# Nanobody design against a Streptomyces ArsR family regulator

The target is an ArsR family transcriptional regulator from Streptomyces.

Target sequence: MAPASVATAGADAAQAGCSHTDTVARFFRALSDPTRLMLLEFILRGERTSAECVEHAGISQPRVSVHLSCLVDCGYVTARRDGKKLRYSVGDRRVADLVVLARALAADNASALDCCPRIPGTGSRDDAPAHPAP

Starting nanobody, numbered sequentially along the chain: EVQLVESGGGLVQPGGSLRLSCAASDYSLSDFIVGWYRQAPGKGREFVAAILYLGTTLYADSVKGRFTISRDNSKNTVYLQMNSLRAEDTAVYYCAAARFLGPDMDYWGQGTQVTVSS

Predicted starting complex, target first:
Amino acid sequence: MAPASVATAGADAAQAGCSHTDTVARFFRALSDPTRLMLLEFILRGERTSAECVEHAGISQPRVSVHLSCLVDCGYVTARRDGKKLRYSVGDRRVADLVVLARALAADNASALDCCPRIPGTGSRDDAPAHPAP
Amino acid sequence: EVQLVESGGGLVQPGGSLRLSCAASDYSLSDFIVGWYRQAPGKGREFVAAILYLGTTLYADSVKGRFTISRDNSKNTVYLQMNSLRAEDTAVYYCAAARFLGPDMDYWGQGTQVTVSS
């Protein structure tokens, strides 16, 4: 862990790691990418291979691999080895509840969220396909 | 295969109460999100209530404050307590279960008729 006294305000947000608020903020930030959220929802409906995730997402395999690694590292999904394949599933049912509640709350506020000038769309940075969209 | 059996429907006067039950065999309902849906004649099926894995409840606006969903894991049963019933609550009520709440639930019961009539 980097020393807290060396970190600036922005670096503290990115590098602190030990702050309870920062940890929770990072947890939610993992879901702020529309492609990663779509993949999580796809896996919530059933166990998936990386190939199935690539087909579903319609972006390059390396881009999908980064999203899946993030979901695993942040605790949203688990991976199991099945021969040469990895299969992804959600092992903690609290993740399903979290996503359902987020969808319900977002639906209640859809007009405000879709037009909110203070929270710009997050997908433009990570959602640009490495390949032409299917 | 999860089989869901609803019970508790019937004829009731406006302002009355009914309690619907949804029981499962072979599988624990605590392994699923469980919901109640209803379908009036000539209309589409609509969401009524759901109980999530940790016990959080969701309700359609039309039933909030009148209906209560609950789960008794010892009886492997989910209930829908319906109070202050109105004529517009007349419908076939379906229990449904799924690993994740979505437009199509994985398993559906056969339905139980609720009729609110003076």
């Amino acid at each position: 862990m980097a020393p807290a006294s060396v970190a600036t305000a922005g670096a503290d947000a990115a590098q602190a790691g030990c702050s309870h608020t920062d940890t929770v903020a990072r947890f939610f930030r993992a879901l702020s990418d529309p492609t990663r959220l779509m993949l999580l929802e796809f896996i919530l409906r059933g166990e998936r291979t990386s190939a199935e995730c690539v087909e579903h997402a319609g972006i390059s395999q390396p881009r999908v691999s980064v999203h899946l690694s993030c979901l695993v590292d942040c605790g949203y999904v688990t991976a199991r080895r099945d021969g040469k394949k990895l299969r992804y599933s959600v092992g903690d049912r609290r993740v399903a509840d979290l996503v359902v509640l987020a969808r319900a709350l977002a639906a209640d506020n859809a007009s405000a969220l879709d037009c909110c000038p203070r929270i710009p769309g997050t997908g433009s940075r990570d959602d640009a396909p490495a390949h032409p969209a299917p | 295969e999860v089989q869901l059996v609803e019970s508790g429907g019937g004829l009731v006067q406006p302002g009355g109460s009914l309690r619907l039950s949804c029981a499962a065999s072979d599988y624990s309902l605590s392994d699923f999100i469980v919901g109640w849906y209803r379908q009036a004649p000539g209309k589409g099926r609509e969401f009524v209530a759901a109980i999530l894995y940790l016990g959080t409840t969701l309700y359609a606006d039309s039933v909030k404050g009148r209906f209560t969903i609950s789960r008794d894991n010892s009886k492997n049963t989910v209930y829908l307590q319906m109070n202050s019933l109105r004529a517009e609550d007349t419908a076939v009520y379906y229990c449904a279960a799924a690993r994740f709440l979505g437009p199509d639930m994985d398993y559906w019961g056969q339905g139980t008729q609720v009729t609110v009539s003076s």

All structures and binding outcomes here come from prediction rather than experiment.

## 1. L52F and R99G

With L52F in CDR2 and R99G in CDR3, the variant is expected to be a much weaker binder than its parent, the starting design. The binder's Leu52 rests against target Asp97, Val100 and Leu101, while its Arg99 only grazes the surface. The variant cannot be placed reliably on the target. Phenylalanine may crowd the leucine's spot, or glycine may loosen CDR3.

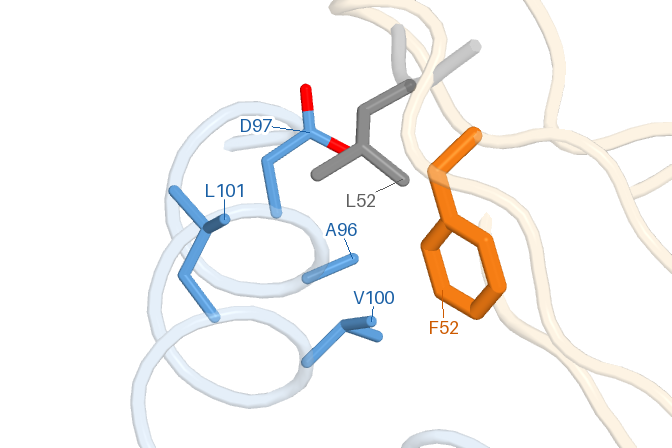
L52F near target Asp97, Val100 and Leu101, with the old side chain gray, the new one orange and target residues blue. Only one of the repeated predictions is pictured each time, with dashes for its possible hydrogen bonds; some don't hold up in repeat predictions, and the text doesn't count them.

## 2. L54E

The CDR2 change L54E is favored by the calculation. Like leucine, Glu54 lies against target Arg94 and makes a backbone hydrogen bond to target Asp97, so the contacts alone do not explain the gain. A negative charge may suit the neighboring arginine, although no salt bridge appears. This variant becomes the parent.

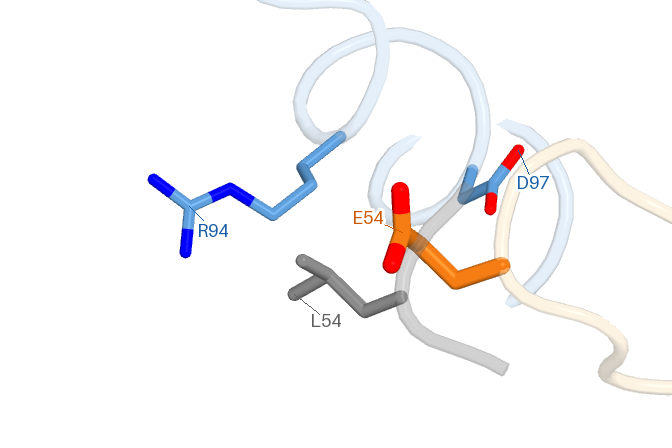
L54E beside target Arg94 and Asp97.

## 3. I33L and L52I

Combining I33L in CDR1 with L52I is strongly disfavored by the calculation. Binder position 33 just brushes target Asp97 and Val100 with either residue. At binder position 52, isoleucine keeps target Asp97 but trades Val100 for Leu101, and the binder's Leu58 loses its contact with target Ala104. Moving a side-chain branch may be enough to disturb the fit, though either swap could be responsible.

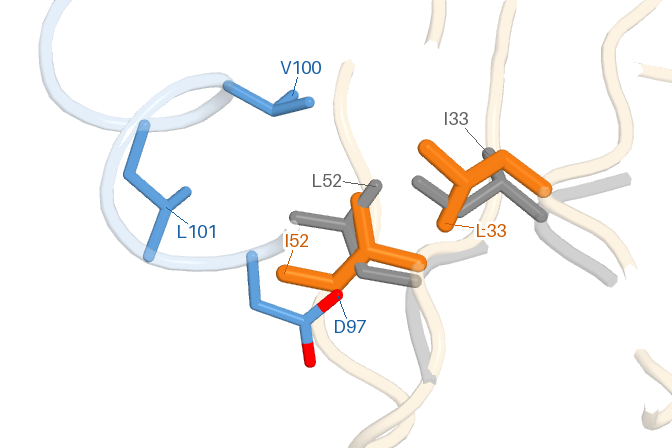
L52I and I33L with target Asp97, Val100 and Leu101.

## 4. L52K and F100V

A much weaker binder is expected from L52K together with the CDR3 change F100V. In the parent, Phe100 spreads across target Glu41, Leu44, Arg45, Ala96, Val99, Val100 and Arg103, and Leu52 meets target Asp97 and Val100. No dependable binding geometry emerges for the variant. Valine is probably too small for that broad helical patch, and lysine may bring an unwelcome charge beside target Val100.

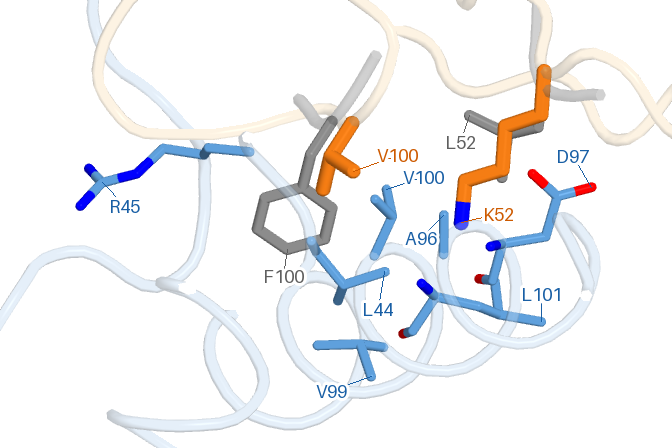
F100V and L52K, laid onto the parent's pose, near target Leu44, Asp97, Val99 and Val100.

## 5. R99A and F100Y

The variant carrying R99A and F100Y is expected to be a stronger binder. Its Tyr100 keeps most of the phenylalanine's packing, apart from target Arg103, and adds a hydrogen bond to target Glu41. Its Ala99, like the arginine, only skims target Leu44 and Ala96. A hydroxyl reaching a carboxylate is a plausible source of the gain, but removing a positive charge near this arginine-rich surface could also help. Both changes join Glu54 in the parent.

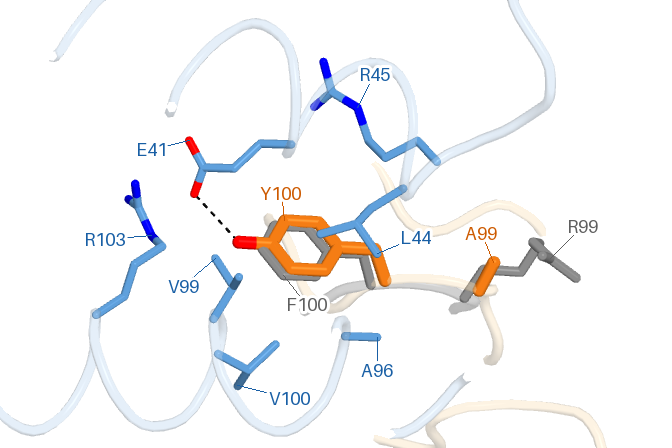
F100Y and R99A with target Glu41, Leu44, Arg45 and Ala96.

## 6. S30R and Y100S

The calculation strongly disfavors S30R in CDR1 paired with Y100S. The binder's Ser30 makes a backbone hydrogen bond to target Arg93, whereas Arg30 hardly meets that like-charged residue. Ser100 gives up the bond to target Glu41 and keeps only glancing contact with Leu44, Arg45 and Val100. Two separate parts of the interface lose contacts, and both may contribute.

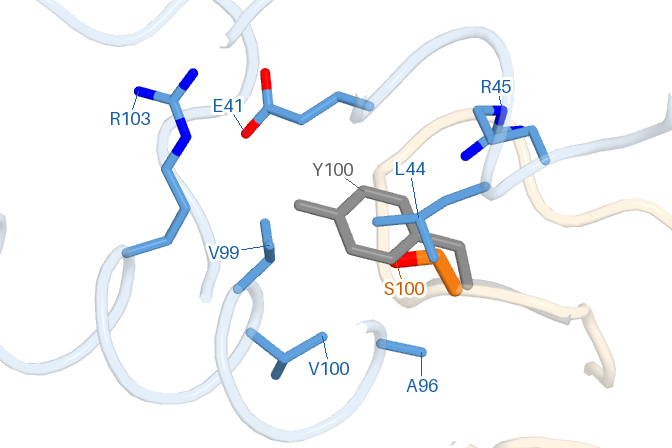
Y100S among target Glu41, Leu44, Arg45 and Val100.

## 7. L58F and L101Q

Making L58F in CDR2 and L101Q in CDR3 is expected to give a far weaker binder. The parent's Leu58 lightly touches target Val100, Leu101 and Ala104, and its own Leu101 sits on target Val100. The variant's placement is too uncertain to read new contacts from. A polar amide may be a poor partner for the valine, and the larger ring may not fit.

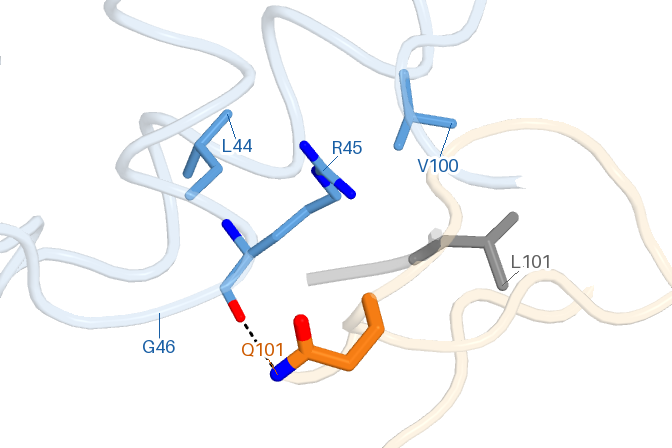
The binder's L101Q near target Leu44, Arg45, Gly46 and Val100.

## 8. E54L and Y100F

E54L and Y100F restore two starting residues, and the pair is disfavored by the calculation. Leu54 makes the same contacts as glutamate, with target Arg94 and Asp97. Phe100 regains target Arg103 but cannot hydrogen bond to Glu41. Only R99A now separates this variant from the start, so that change alone does not reproduce the parent's predicted advantage.

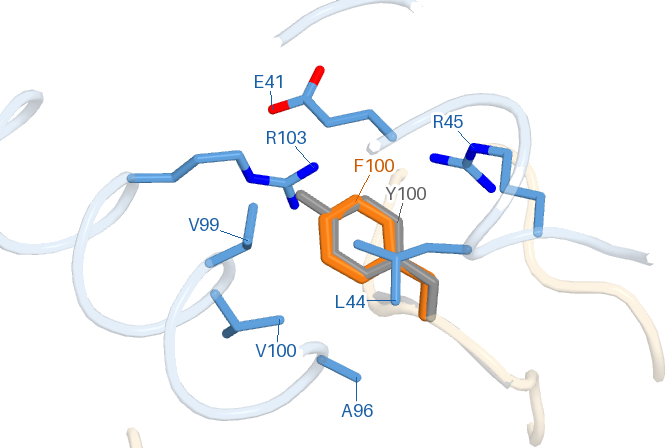
Y100F with target Glu41, Leu44, Val100 and Arg103.

## 9. L101N

On its own, L101N is expected to make a much weaker binder. Leucine's packing against target Val100 gives way to hydrogen bonds with the backbones of target Leu44 and Val90, and the nanobody shifts. Binder Asp104 and Asp106 gain salt bridges to target Arg48 and Arg45, respectively, but binder Tyr100 loses target Glu41 and Val99. The new polar contacts apparently cannot make up for this, suggesting that the leucine helps seat CDR3.

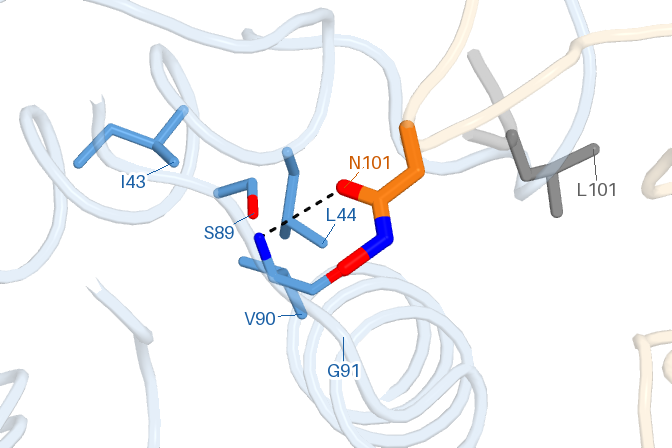
L101N, with the parent laid onto the new pose, near target Ile43, Leu44 and Val90.

## 10. T56F and G102Y

The calculation favors T56F in CDR2 combined with G102Y in CDR3. Phe56 leans on target Leu101, as threonine does, but offers more nonpolar surface. Where Gly102 has no lasting contact, Tyr102 lies against target Val100, Arg103 and Ala133 and hydrogen bonds to the backbone of Pro134. The binder's Pro103 also settles onto target Arg45. The broader interface probably explains the gain, though the share of each change is unknown. Both are carried forward into the parent.

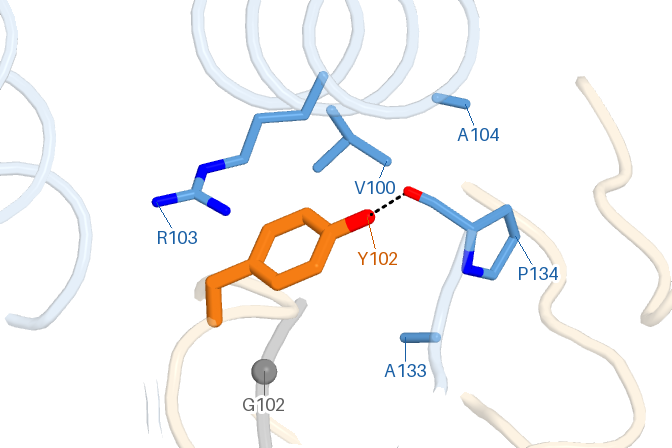
G102Y with target Val100, Arg103, Ala133 and Pro134.

## 11. Y100F and Y102W

Y100F and Y102W keep both positions aromatic, and the variant is strongly disfavored by the calculation. Phe100 lacks the hydrogen bond to target Glu41 and no longer covers target Ala96 or Val100. Trp102 merely grazes target Arg103, losing the tyrosine's other contacts, and binder Pro103 leaves target Arg45. An aromatic ring alone seems insufficient at one or both sites.

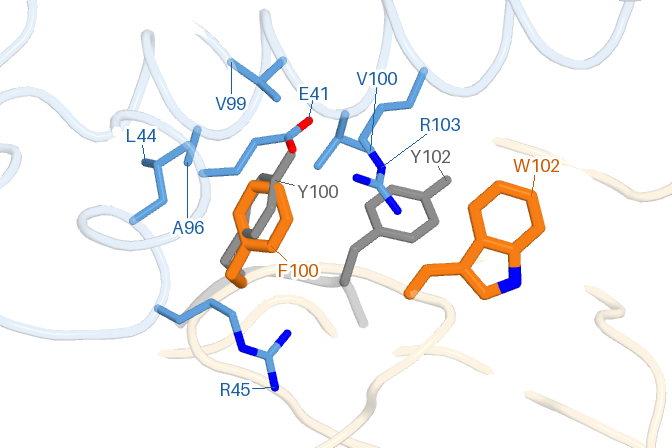
Y100F and Y102W near target Glu41, Arg45, Val100 and Arg103.

## 12. Y102N and P103Y

A weaker binder is expected when CDR3 takes Y102N and P103Y. Asn102 abandons the tyrosine's site between target Val100 and Pro134, instead touching and hydrogen bonding to target Arg45. Tyr103 meets target His131 rather than the proline's partner, Arg45. These replacement contacts appear to compensate only in part.

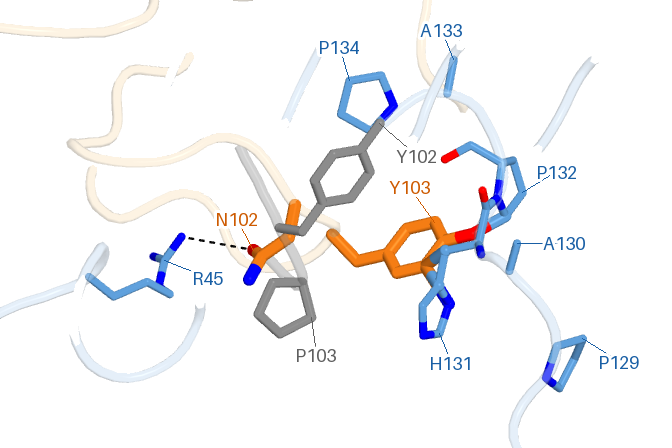
Y102N and P103Y with target Arg45, His131, Ala133 and Pro134.

## 13. F56I and Y102I

Introducing two isoleucines, F56I and Y102I, is heavily disfavored by the calculation. Ile56 loses target Leu101 and finds no stable replacement, while Ile102 keeps only target Val100. Binder Leu52 also parts from target Leu101, and binder Pro103 from target Arg45. Isoleucine is hydrophobic but probably lacks the reach of these rings, and it has no hydroxyl to offer.

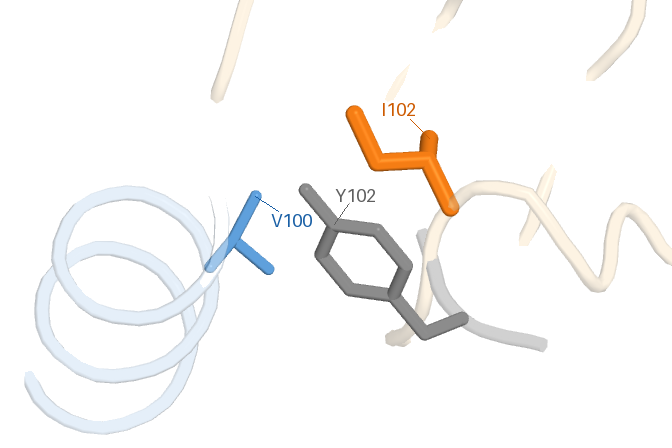
Y102I beside target Val100, with the parent laid onto the new pose.

## 14. Y100R and Y102V

With Y100R and Y102V, the nanobody is expected to be a much weaker binder. Arg100 lies along target Arg45 and bonds to its backbone, giving up the rest of the tyrosine's patch. Val102 keeps target Val100 and makes a backbone hydrogen bond to target Arg103, but loses Ala133 and Pro134. The binder repositions, its Leu101 moving onto target Glu41 and Leu44 and its Pro103 leaving target Arg45. One or both tyrosines likely hold the loop in place.

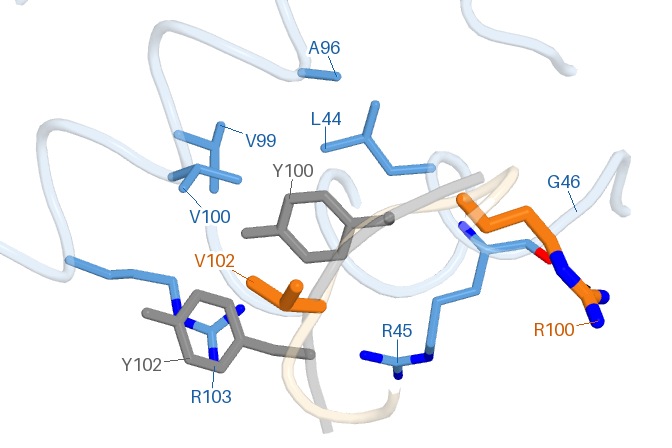
Y100R and Y102V near target Leu44, Arg45, Val100 and Arg103.

## 15. F56L and P103R

The pair F56L and P103R is strongly disfavored by the calculation. Leu56 still reaches target Leu101. The binder's new Arg103 loses the proline's contact with target Arg45 and has no consistent partner, and its Tyr102 slips off target Val100. Lost proline rigidity, repulsion between arginines and the smaller side chain at 56 are all possible causes.

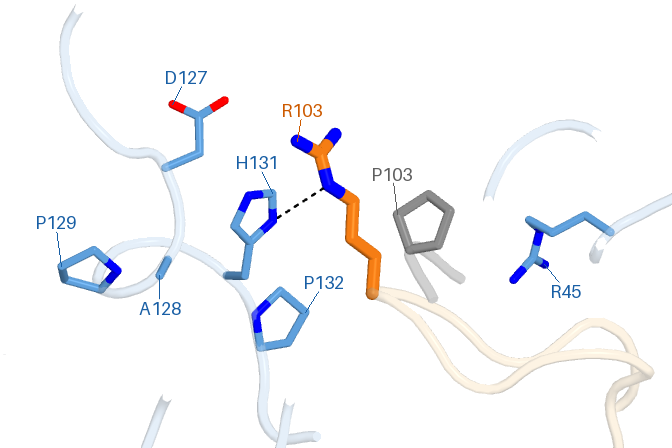
The binder's P103R with target Arg45, Asp127, Pro129 and His131.

## 16. P103E and D104L

The CDR3 changes P103E and D104L are expected to yield a weaker binder. Despite its opposite charge, Glu103 does not keep the proline's contact with target Arg45. Leu104 gains a backbone hydrogen bond to that arginine, where aspartate has no steady partner. Binder Tyr102 again loses target Val100, consistent with proline helping to position the neighboring ring.

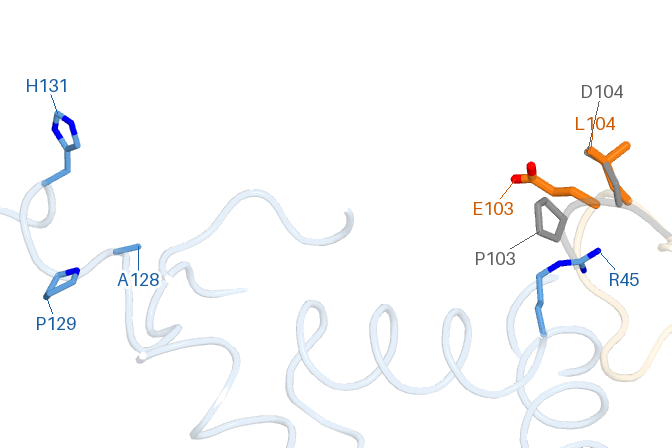
P103E and D104L near target Arg45, Pro129 and His131.

## 17. Y100R

The calculation strongly disfavors Y100R alone. Of the tyrosine's target partners, arginine keeps only Arg45, and the hydrogen bond to Glu41 disappears. As the pose changes, binder Leu101 moves from target Val100 to Glu41 and Leu44, binder Tyr102 loses target Arg103, and binder Pro103 loses target Arg45. That one change disturbs so many neighbors suggests Tyr100 anchors the loop.

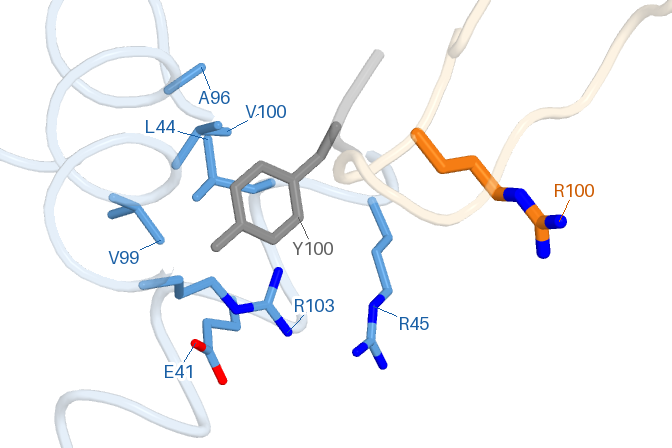
Y100R among target Glu41, Leu44, Arg45 and Val100.

## The best design and what this target wants

The best design is variant 10, carrying L54E, T56F, R99A, F100Y and G102Y. It is expected to be a much stronger binder than the start, and its interface is predicted with confidence.

Final sequence: EVQLVESGGGLVQPGGSLRLSCAASDYSLSDFIVGWYRQAPGKGREFVAAILYEGFTLYADSVKGRFTISRDNSKNTVYLQMNSLRAEDTAVYYCAAAAYLYPDMDYWGQGTQVTVSS

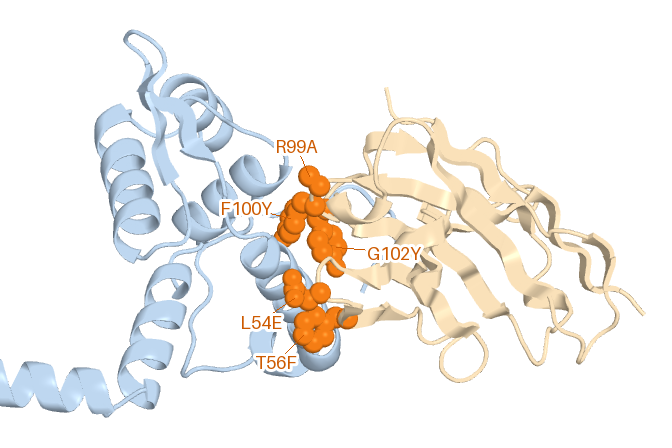
The final complex, with the target pale blue, the binder pale orange and side chains that differ from the start as orange spheres.

In CDR3, the predictions favor Tyr100, Leu101, Tyr102 and Pro103. Tyr100 covers the patch around target Leu44, Ala96, Val99 and Val100 while bonding to Glu41, and binder Leu101 adds nonpolar contact with target Val100. Single changes support both positions. Tyr102 spans the target's helix and C-terminal end, and Pro103 rests on target Arg45, though the evidence for these two comes from paired changes.

In CDR2, the predictions favor Leu52 and Phe56 against target Leu101, again judging from pairs. Glutamate is preferred over leucine at position 54, beside target Arg94, despite the like charge of target Asp97 nearby. Binder Tyr53 and Ser30 make backbone hydrogen bonds to target Asp97 and Arg93, respectively, and binder Asp31 forms a salt bridge with that arginine. Binder Leu58 and framework Phe47 meet target Pro134. None of these supporting residues is tested alone.

The calculation disfavors variants that put small or charged residues at binder position 100, make 101 polar, or replace Leu52, Tyr102 or Pro103. New hydrogen bonds and salt bridges are not expected to pay off here when they cost CDR3 its packing on the target's helices.